The target is a cold shock domain-containing protein from Vibrionaceae: MANHRGYITVYEPLKGIGFIRRDRGKDVFLHYSNLDCPEESIIPGAYVTFELKDTPKGPRAEKIQVIGSID

The starting binder is a nanobody, numbered sequentially along its chain: QVQLQESGGGLVQAGGSLRLSCAASGSTSSILAEDWDRQAPGKQRELVATILDDGITNYADSVKGRFTISRDNAKNTVYLQMNSLKPEDTAVYYCNAIAYPDNGRYASYWGQGTQVTVSS

Folding the sequences together gives this model.
Amino acid sequence: MANHRGYITVYEPLKGIGFIRRDRGKDVFLHYSNLDCPEESIIPGAYVTFELKDTPKGPRAEKIQVIGSID
Amino acid sequence: QVQLQESGGGLVQAGGSLRLSCAASGSTSSILAEDWDRQAPGKQRELVATILDDGITNYADSVKGRFTISRDNAKNTVYLQMNSLKPEDTAVYYCNAIAYPDNGRYASYWGQGTQVTVSS
């Protein structure tokens, strides 16, 4: 289940990539193909949950959902 | 740190072809995505093509079918093959890399740009 949380720092819709900042740890890479929510909801400051996948190029997010309360 | 060096720009007649190269050096294993962007005088920079570290590509509608982005991982070099060039393709073309450096924050690195001029 998605039990990691963070907020979107940047999302570049023309590239389909962005980053999630966490309270602790490295920024987490976001790719649009791993969204379980509308792409339009991925804006800076959106709060998200996700599953974390460690890769050789750093942590990546999967099954990303906006839990969007603070926007 | 990632350094990018573009090459291959020049003057070409409409209908012609050019191949741009972007050689990356430094911490290249941390690169997550590489792009070609372009900027014509007086216009905003626009994305032309992107290639992700897993090989997925995407293109601006204005260049689909004419431009192809590719990567040679052994050379740490990304290419933009530009065919059927039009005068409206005239711009400075920039290579960009998005990387995940040691400090755990993403960073964006840009090359110096290479001029492409398409004459009618």

Nothing here is measured; every structure and outcome is a computed prediction.

The starting design, our first reference, cannot be placed reliably on the target, so the contacts of its CDR2 residue Asn58 are unknown. If N58K were the only difference, would binding remain the same?

Prediction: Yes, about the same. The placement is still uncertain, and Asn58 stays.

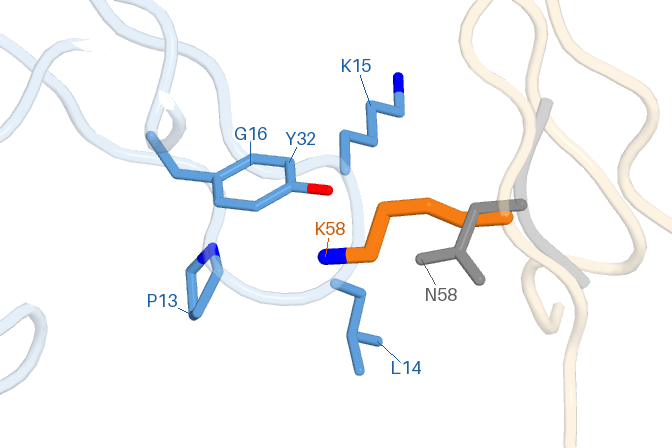
N58K with target Pro13, Leu14, Lys15 and Tyr32; the old side chain is gray, the new one orange and the target's residues blue. Here and below, any dashes link polar atoms that lie close in one sampled model; the text follows the consensus of the predictions, so the two can differ.

Imagine a binder that differs from the reference only by P101R, at a CDR3 position whose contacts are likewise unknown. How would its affinity compare?

Prediction: Higher, and this design becomes the reference. Arg101 makes no consistent contact with the target, so the benefit may be indirect: removing a rigid proline could let the loop take a more suitable shape.

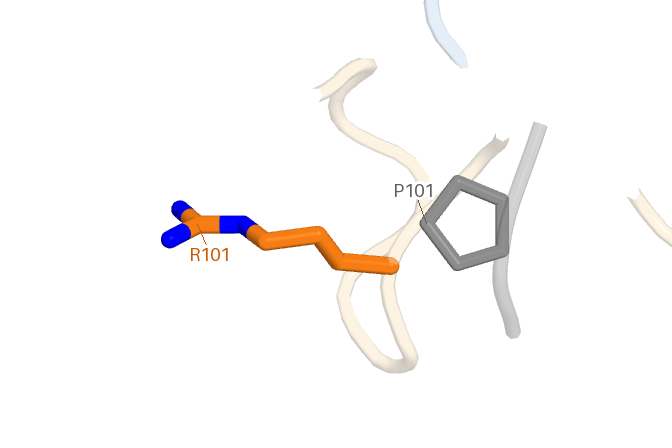
P101R, with no target residue near enough to be drawn.

In the binder's CDR2, Leu52 rests against target Ile17 and His31. Is L52I an upgrade?

Prediction: No, more of a sidegrade, so Leu52 stays. Ile52 meets only His31, but the two similar hydrophobic side chains appear interchangeable in this setting.

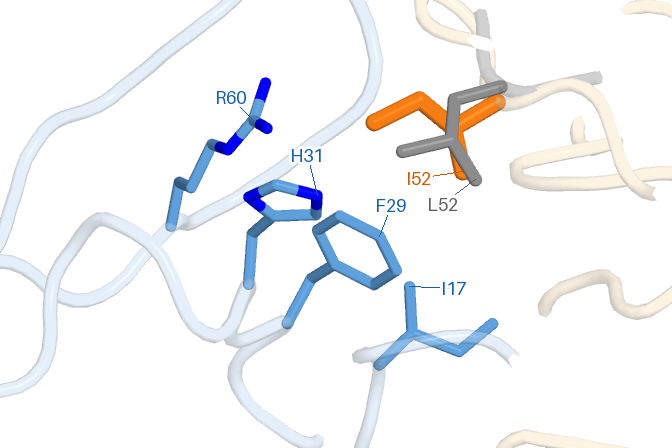
L52I with target Ile17, Phe29 and His31.

Tyr106 in CDR3 lies against target Thr9, Val10, Phe19 and Asp27, hydrogen bonding to Thr9 and, through its backbone, to Asp27. How would you rate Y106P: helps, hurts, or neutral?

Prediction: It helps, and joins the reference. Pro106 keeps only the packing against Phe19 and Asp27. Proline restricts the backbone, and a steadier loop may outweigh the lost contacts.

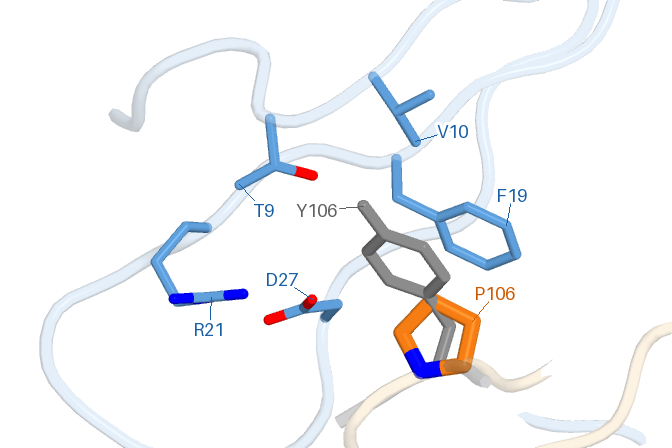
Y106P with target Thr9, Val10, Phe19 and Asp27.

Asp53 in CDR2 touches target Lys57 and forms a salt bridge with target Arg60. Can we order D53Y without worrying about losing binding?

Prediction: No, binding likely drops, and Asp53 stays. Tyr53 lies against target Phe29 and Lys57 and hydrogen bonds to Arg60, which here apparently does not repay the lost charge pair.

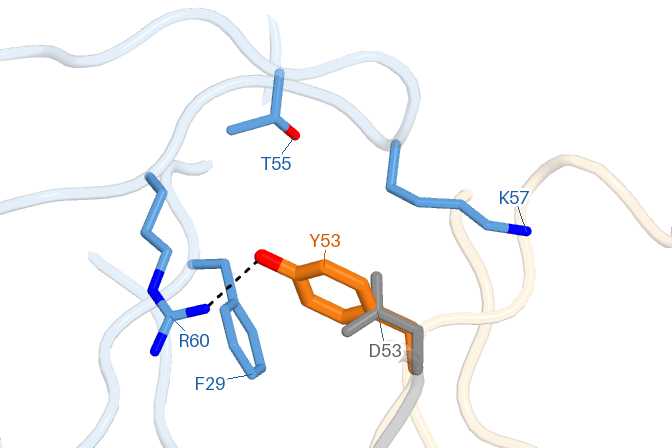
D53Y with target Phe29, Lys57 and Arg60.

Gly104 in CDR3 shares a backbone-to-backbone hydrogen bond with target Asp27. With G104R as the only difference, would binding remain the same?

Prediction: No, it would decrease, so we keep glycine. Arg104 preserves the bond but adds no contact. The loop may need a backbone shape that glycine adopts more easily.

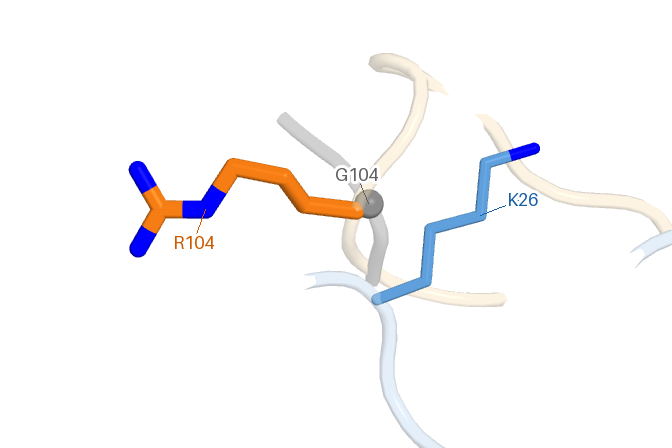
G104R with target Lys26.

Tyr100 in CDR3 sits against target Phe19, Lys26 and Asp27 and hydrogen bonds to the Asp27 backbone. Imagine changing only Y100I: how would affinity compare?

Prediction: Far lower than the reference, which stands. The binder no longer has a reliable placement. Isoleucine is hydrophobic but lacks the ring and hydroxyl that probably anchor this loop.

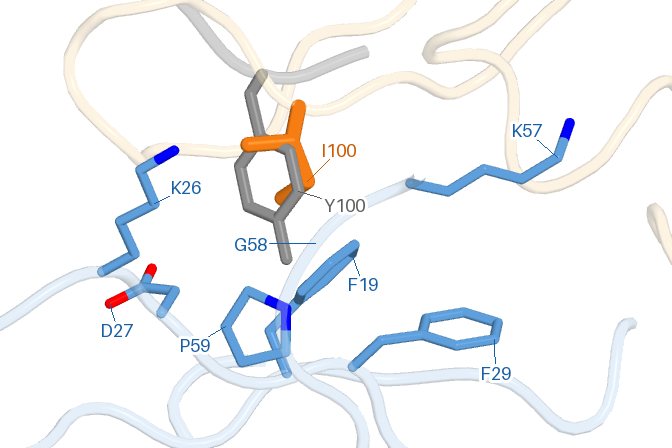
Y100I with target Phe19, Lys26 and Asp27.

Ser29 in CDR1 hydrogen bonds through its backbone to target Lys57, while binder Tyr100 holds the contacts just described. Is S29R together with Y100D an upgrade?

Prediction: No, a large downgrade, and neither change is kept. The placement is again uncertain. Losing Tyr100 is a plausible cause, given Y100I, but the part played by S29R cannot be separated.

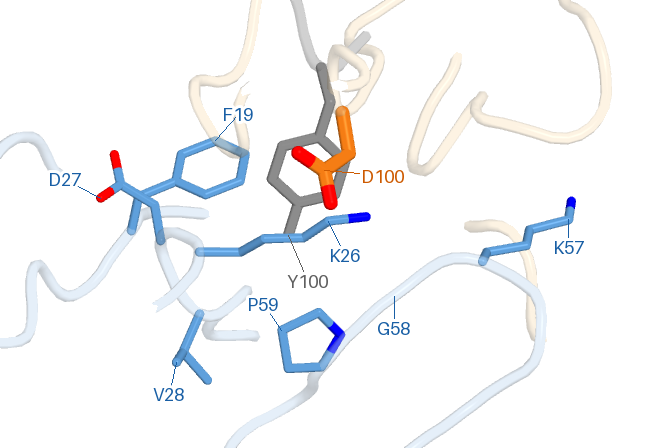
Y100D with target Phe19, Lys26 and Asp27.

Back in CDR2, Leu52 touches target Ile17 and His31, and Asp53 meets target Lys57 and Arg60. Does combining L52I and D53Y help, hurt, or make no difference?

Prediction: It helps, and both enter the reference. Ile52 contacts target Phe29 and His31; Tyr53 contacts Phe29 and Lys57 and hydrogen bonds to Arg60. Separately, one change is neutral and the other harmful, so the neighbours may fit around Phe29 well only as a pair.

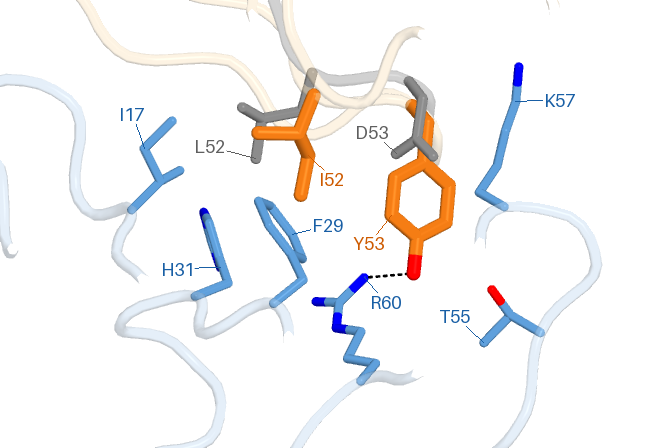
L52I and D53Y with target Phe29, His31, Lys57 and Arg60.

Pro106 in CDR3 rests on target Phe19 and Asp27. Can we order the reversal, P106Y, without risking binding?

Prediction: No, binding likely falls, and proline remains. Tyr106 adds contact with target Val10 and a backbone hydrogen bond to Asp27, while binder Thr50 and Tyr100 gain contact with target Lys15 and Asp27, respectively. Loop rigidity may matter more than these additions.

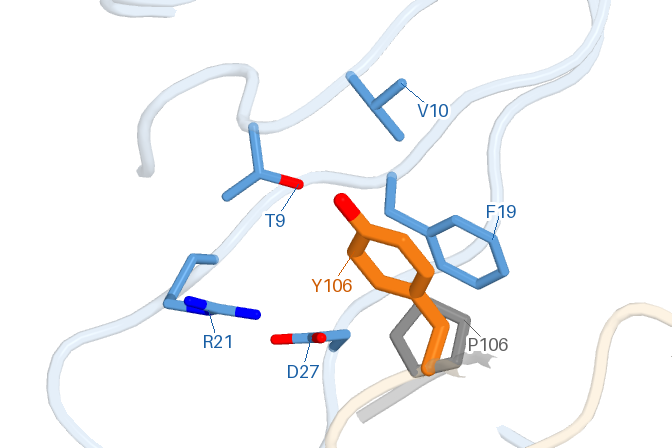
P106Y with target Val10, Phe19 and Asp27.

Ile52 in CDR2 nestles against target Phe29 and His31. If I52S were the only change, would binding hold?

Prediction: No, it would decrease sharply, so Ile52 stays. Ser52 only grazes His31, although binder Tyr100 gains contact with target Asp27 and Pro59. Serine is probably too small and polar to cover this aromatic patch.

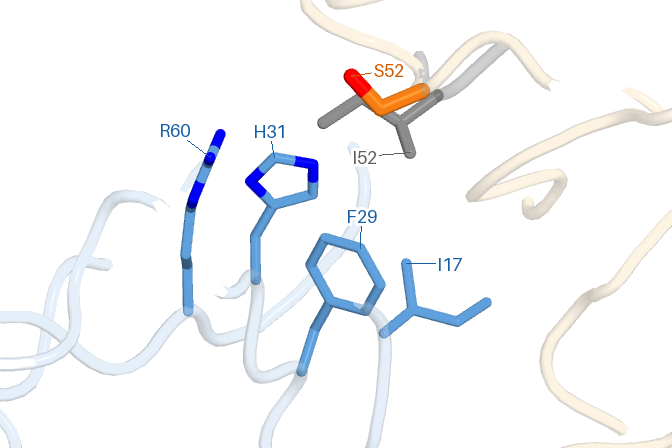
I52S with target Ile17, Phe29 and His31.

Thr28 in CDR1 just brushes target Lys57, and binder Ile52 still covers target Phe29 and His31. Picture a version with T28H and I52Q: how would its affinity compare?

Prediction: Much lower, and both are discarded. His28 remains marginal. Gln52 touches and hydrogen bonds to His31, but neither it nor binder Tyr53 now meets Phe29, though binder Tyr100 gains contact with target Asp27. Uncovering Phe29 is a likely cause, but neither change is isolated.

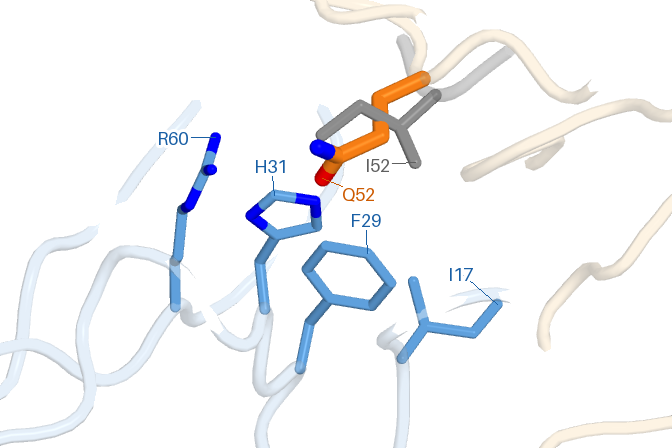
I52Q with target Ile17, Phe29 and His31.

Consider the same binder Ile52, against target Phe29 and His31. Is I52P an upgrade?

Prediction: No, a steep downgrade, leaving the reference as it is. Pro52 hardly reaches either ring, and binder Tyr53 loses both its Phe29 contact and its hydrogen bond to target Arg60. Proline may distort this stretch of CDR2 as well as filling less space.

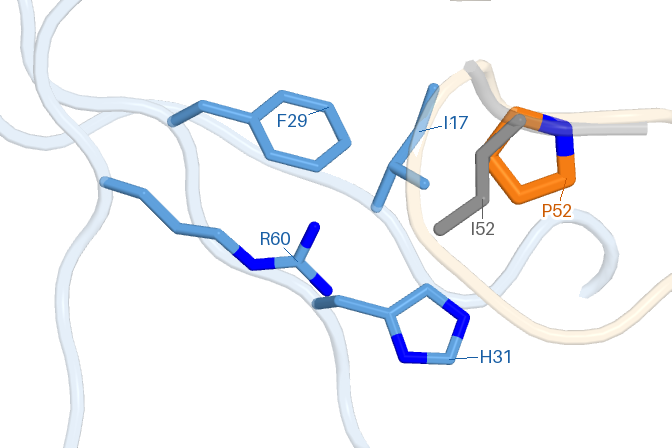
I52P with target Phe29, His31 and Arg60.

Arg105 in CDR3 forms a salt bridge with target Asp27 and hydrogen bonds to the backbone of target Gly25, but also lies against the target's like-charged Arg21. How does R105Q rate: helpful, harmful, or neutral?

Prediction: Neutral, so Arg105 stays. Gln105 retains only the Arg21 contact. Relief from repulsion may offset the lost attractions.

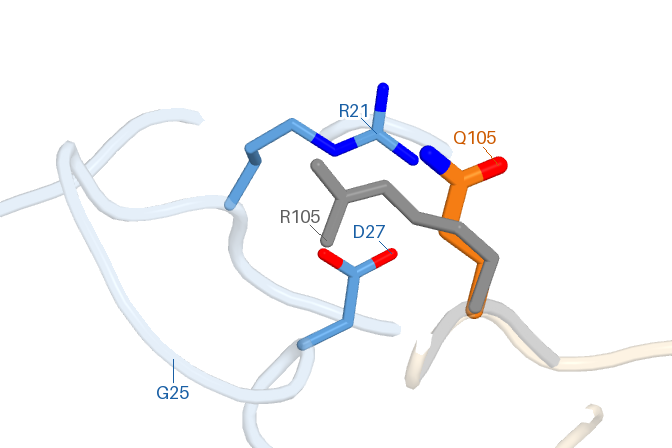
R105Q with target Arg21, Gly25 and Asp27.

In the current reference, Asn58 of CDR2 lightly touches target Leu14 and Lys15. Can we order N58K without fear of losing binding?

Prediction: Yes, binding should improve, and the change is carried forward. Lys58 hydrogen bonds to the backbones of target Pro13 and Leu14 and lies along Leu14, Lys15 and Tyr32; binder Thr50 also meets Lys15. Lysine's reach, of no benefit in the starting design, probably pays only once the binder is well seated.

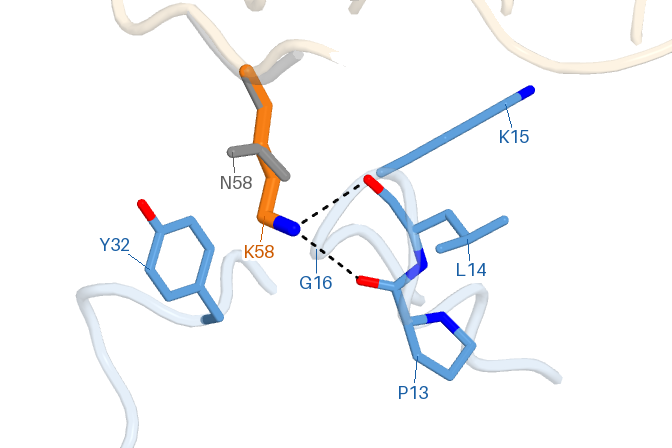
N58K with target Pro13, Leu14, Lys15 and Tyr32.

Ile98 in CDR3 leans on target Phe19. If I98V were the sole difference, would binding remain the same?

Prediction: Yes, roughly, and Ile98 stays. Val98 still reaches Phe19, and binder Asn96 gains a hydrogen bond to target Lys15. Isoleucine's extra carbon seems dispensable.

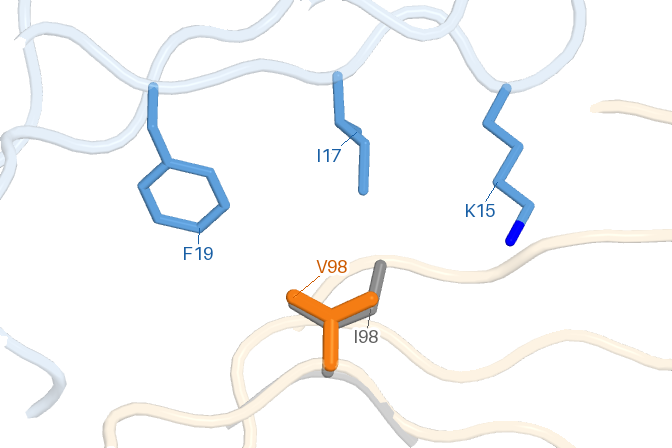
I98V with target Lys15, Ile17 and Phe19.

In CDR2, Tyr53 contacts target Phe29, Lys57 and Arg60, hydrogen bonding to the last, and its neighbour Asp54 forms a salt bridge with that arginine. Imagine Y53S with D54N: how would affinity compare?

Prediction: Far lower, so neither is kept. Ser53 retains Lys57 and the hydrogen bond but loses Phe29, and Asn54 scarcely reaches Arg60. Binder Ile56 gains contact with target Tyr32, and binder Tyr100 bonds to the backbones of target Phe29 and Pro59. The missing ring, the missing charge, or both may outweigh those gains.

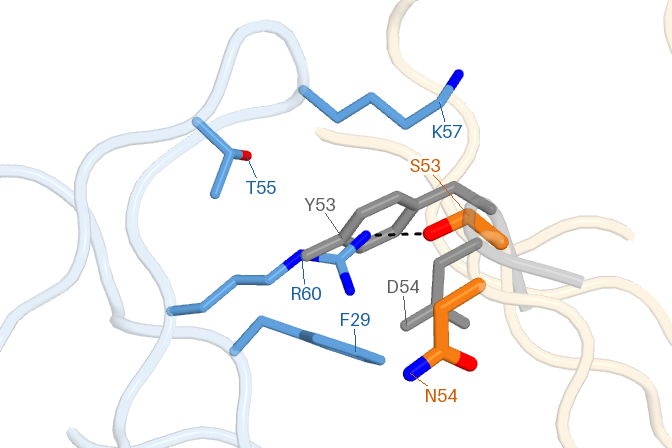
Y53S and D54N with target Phe29, Lys57 and Arg60.

Ser108 in CDR3 has no lasting contact with the target. Is S108D an upgrade?

Prediction: No, a sidegrade, and serine stays. Asp108 only skims target Lys15, probably too loosely for the opposite charges to matter.

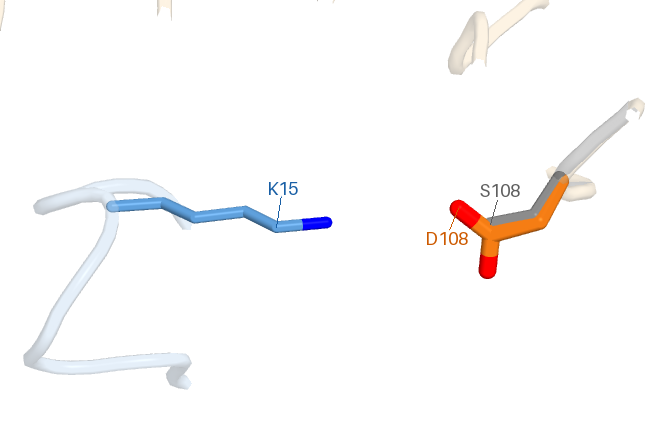
S108D with target Lys15.

With binder Lys58 in place, Pro106 still sits on target Phe19 and Asp27. Does P106Y help, hurt, or leave binding alone?

Prediction: It hurts, so proline is retained. Tyr106 again adds contact with target Val10 and a backbone hydrogen bond to Asp27, and binder Asn96 bonds to target Lys15. These gains do not explain the drop; a less constrained loop might.

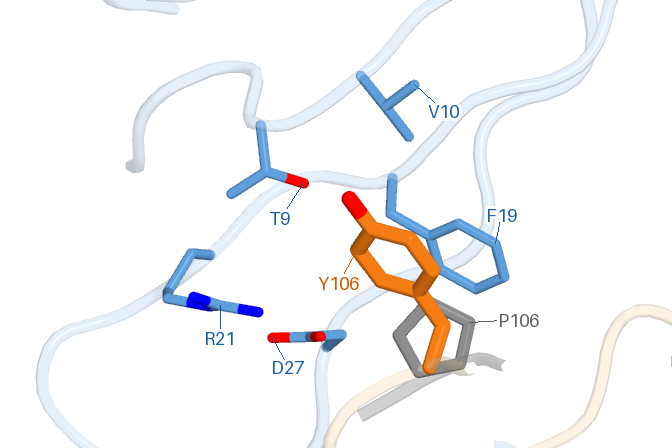
P106Y with target Val10, Phe19 and Asp27.

The best design carries L52I, D53Y, N58K, P101R and Y106P. It has a confidently modelled interface and is predicted to bind far better than the start: QVQLQESGGGLVQAGGSLRLSCAASGSTSSILAEDWDRQAPGKQRELVATIIYDGITKYADSVKGRFTISRDNAKNTVYLQMNSLKPEDTAVYYCNAIAYRDNGRPASYWGQGTQVTVSS

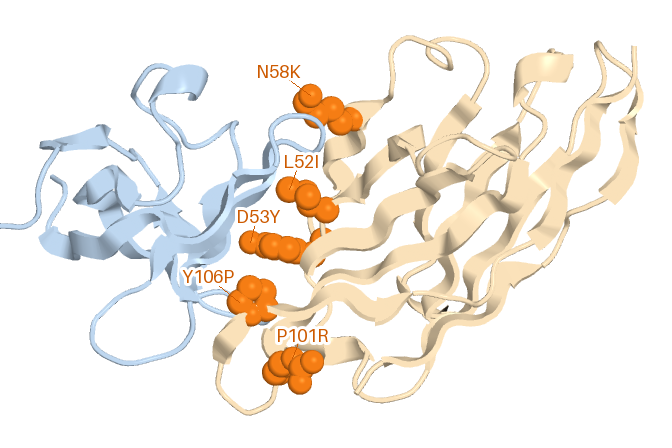
The final complex, with the target pale blue, the binder pale orange and the side chains that differ from the start as orange spheres.

What, then, does this target want? The predictions favor hydrophobic cover for its exposed strands. Binder Tyr100, Pro106 and isoleucine or valine at 98 gather on target Phe19, while binder Ile52 and Tyr53 work as a pair over target Phe29, with Ile52 also reaching Ile17 and His31. Around that core they favor polar partners: binder Lys58 for the backbone of target Pro13 and Leu14, probably binder Asp54 for target Arg60, and binder Asp35, never varied, for target Lys15. In CDR3 they prefer glycine at 104, proline at 106 and arginine over proline at 101, likely for reasons of loop shape.

They argue against removing the ring at 100, putting a polar residue or proline at 52, and giving up Tyr53 and Asp54 together. They also caution against judging a change by its added contacts alone, or apart from the rest of the binder.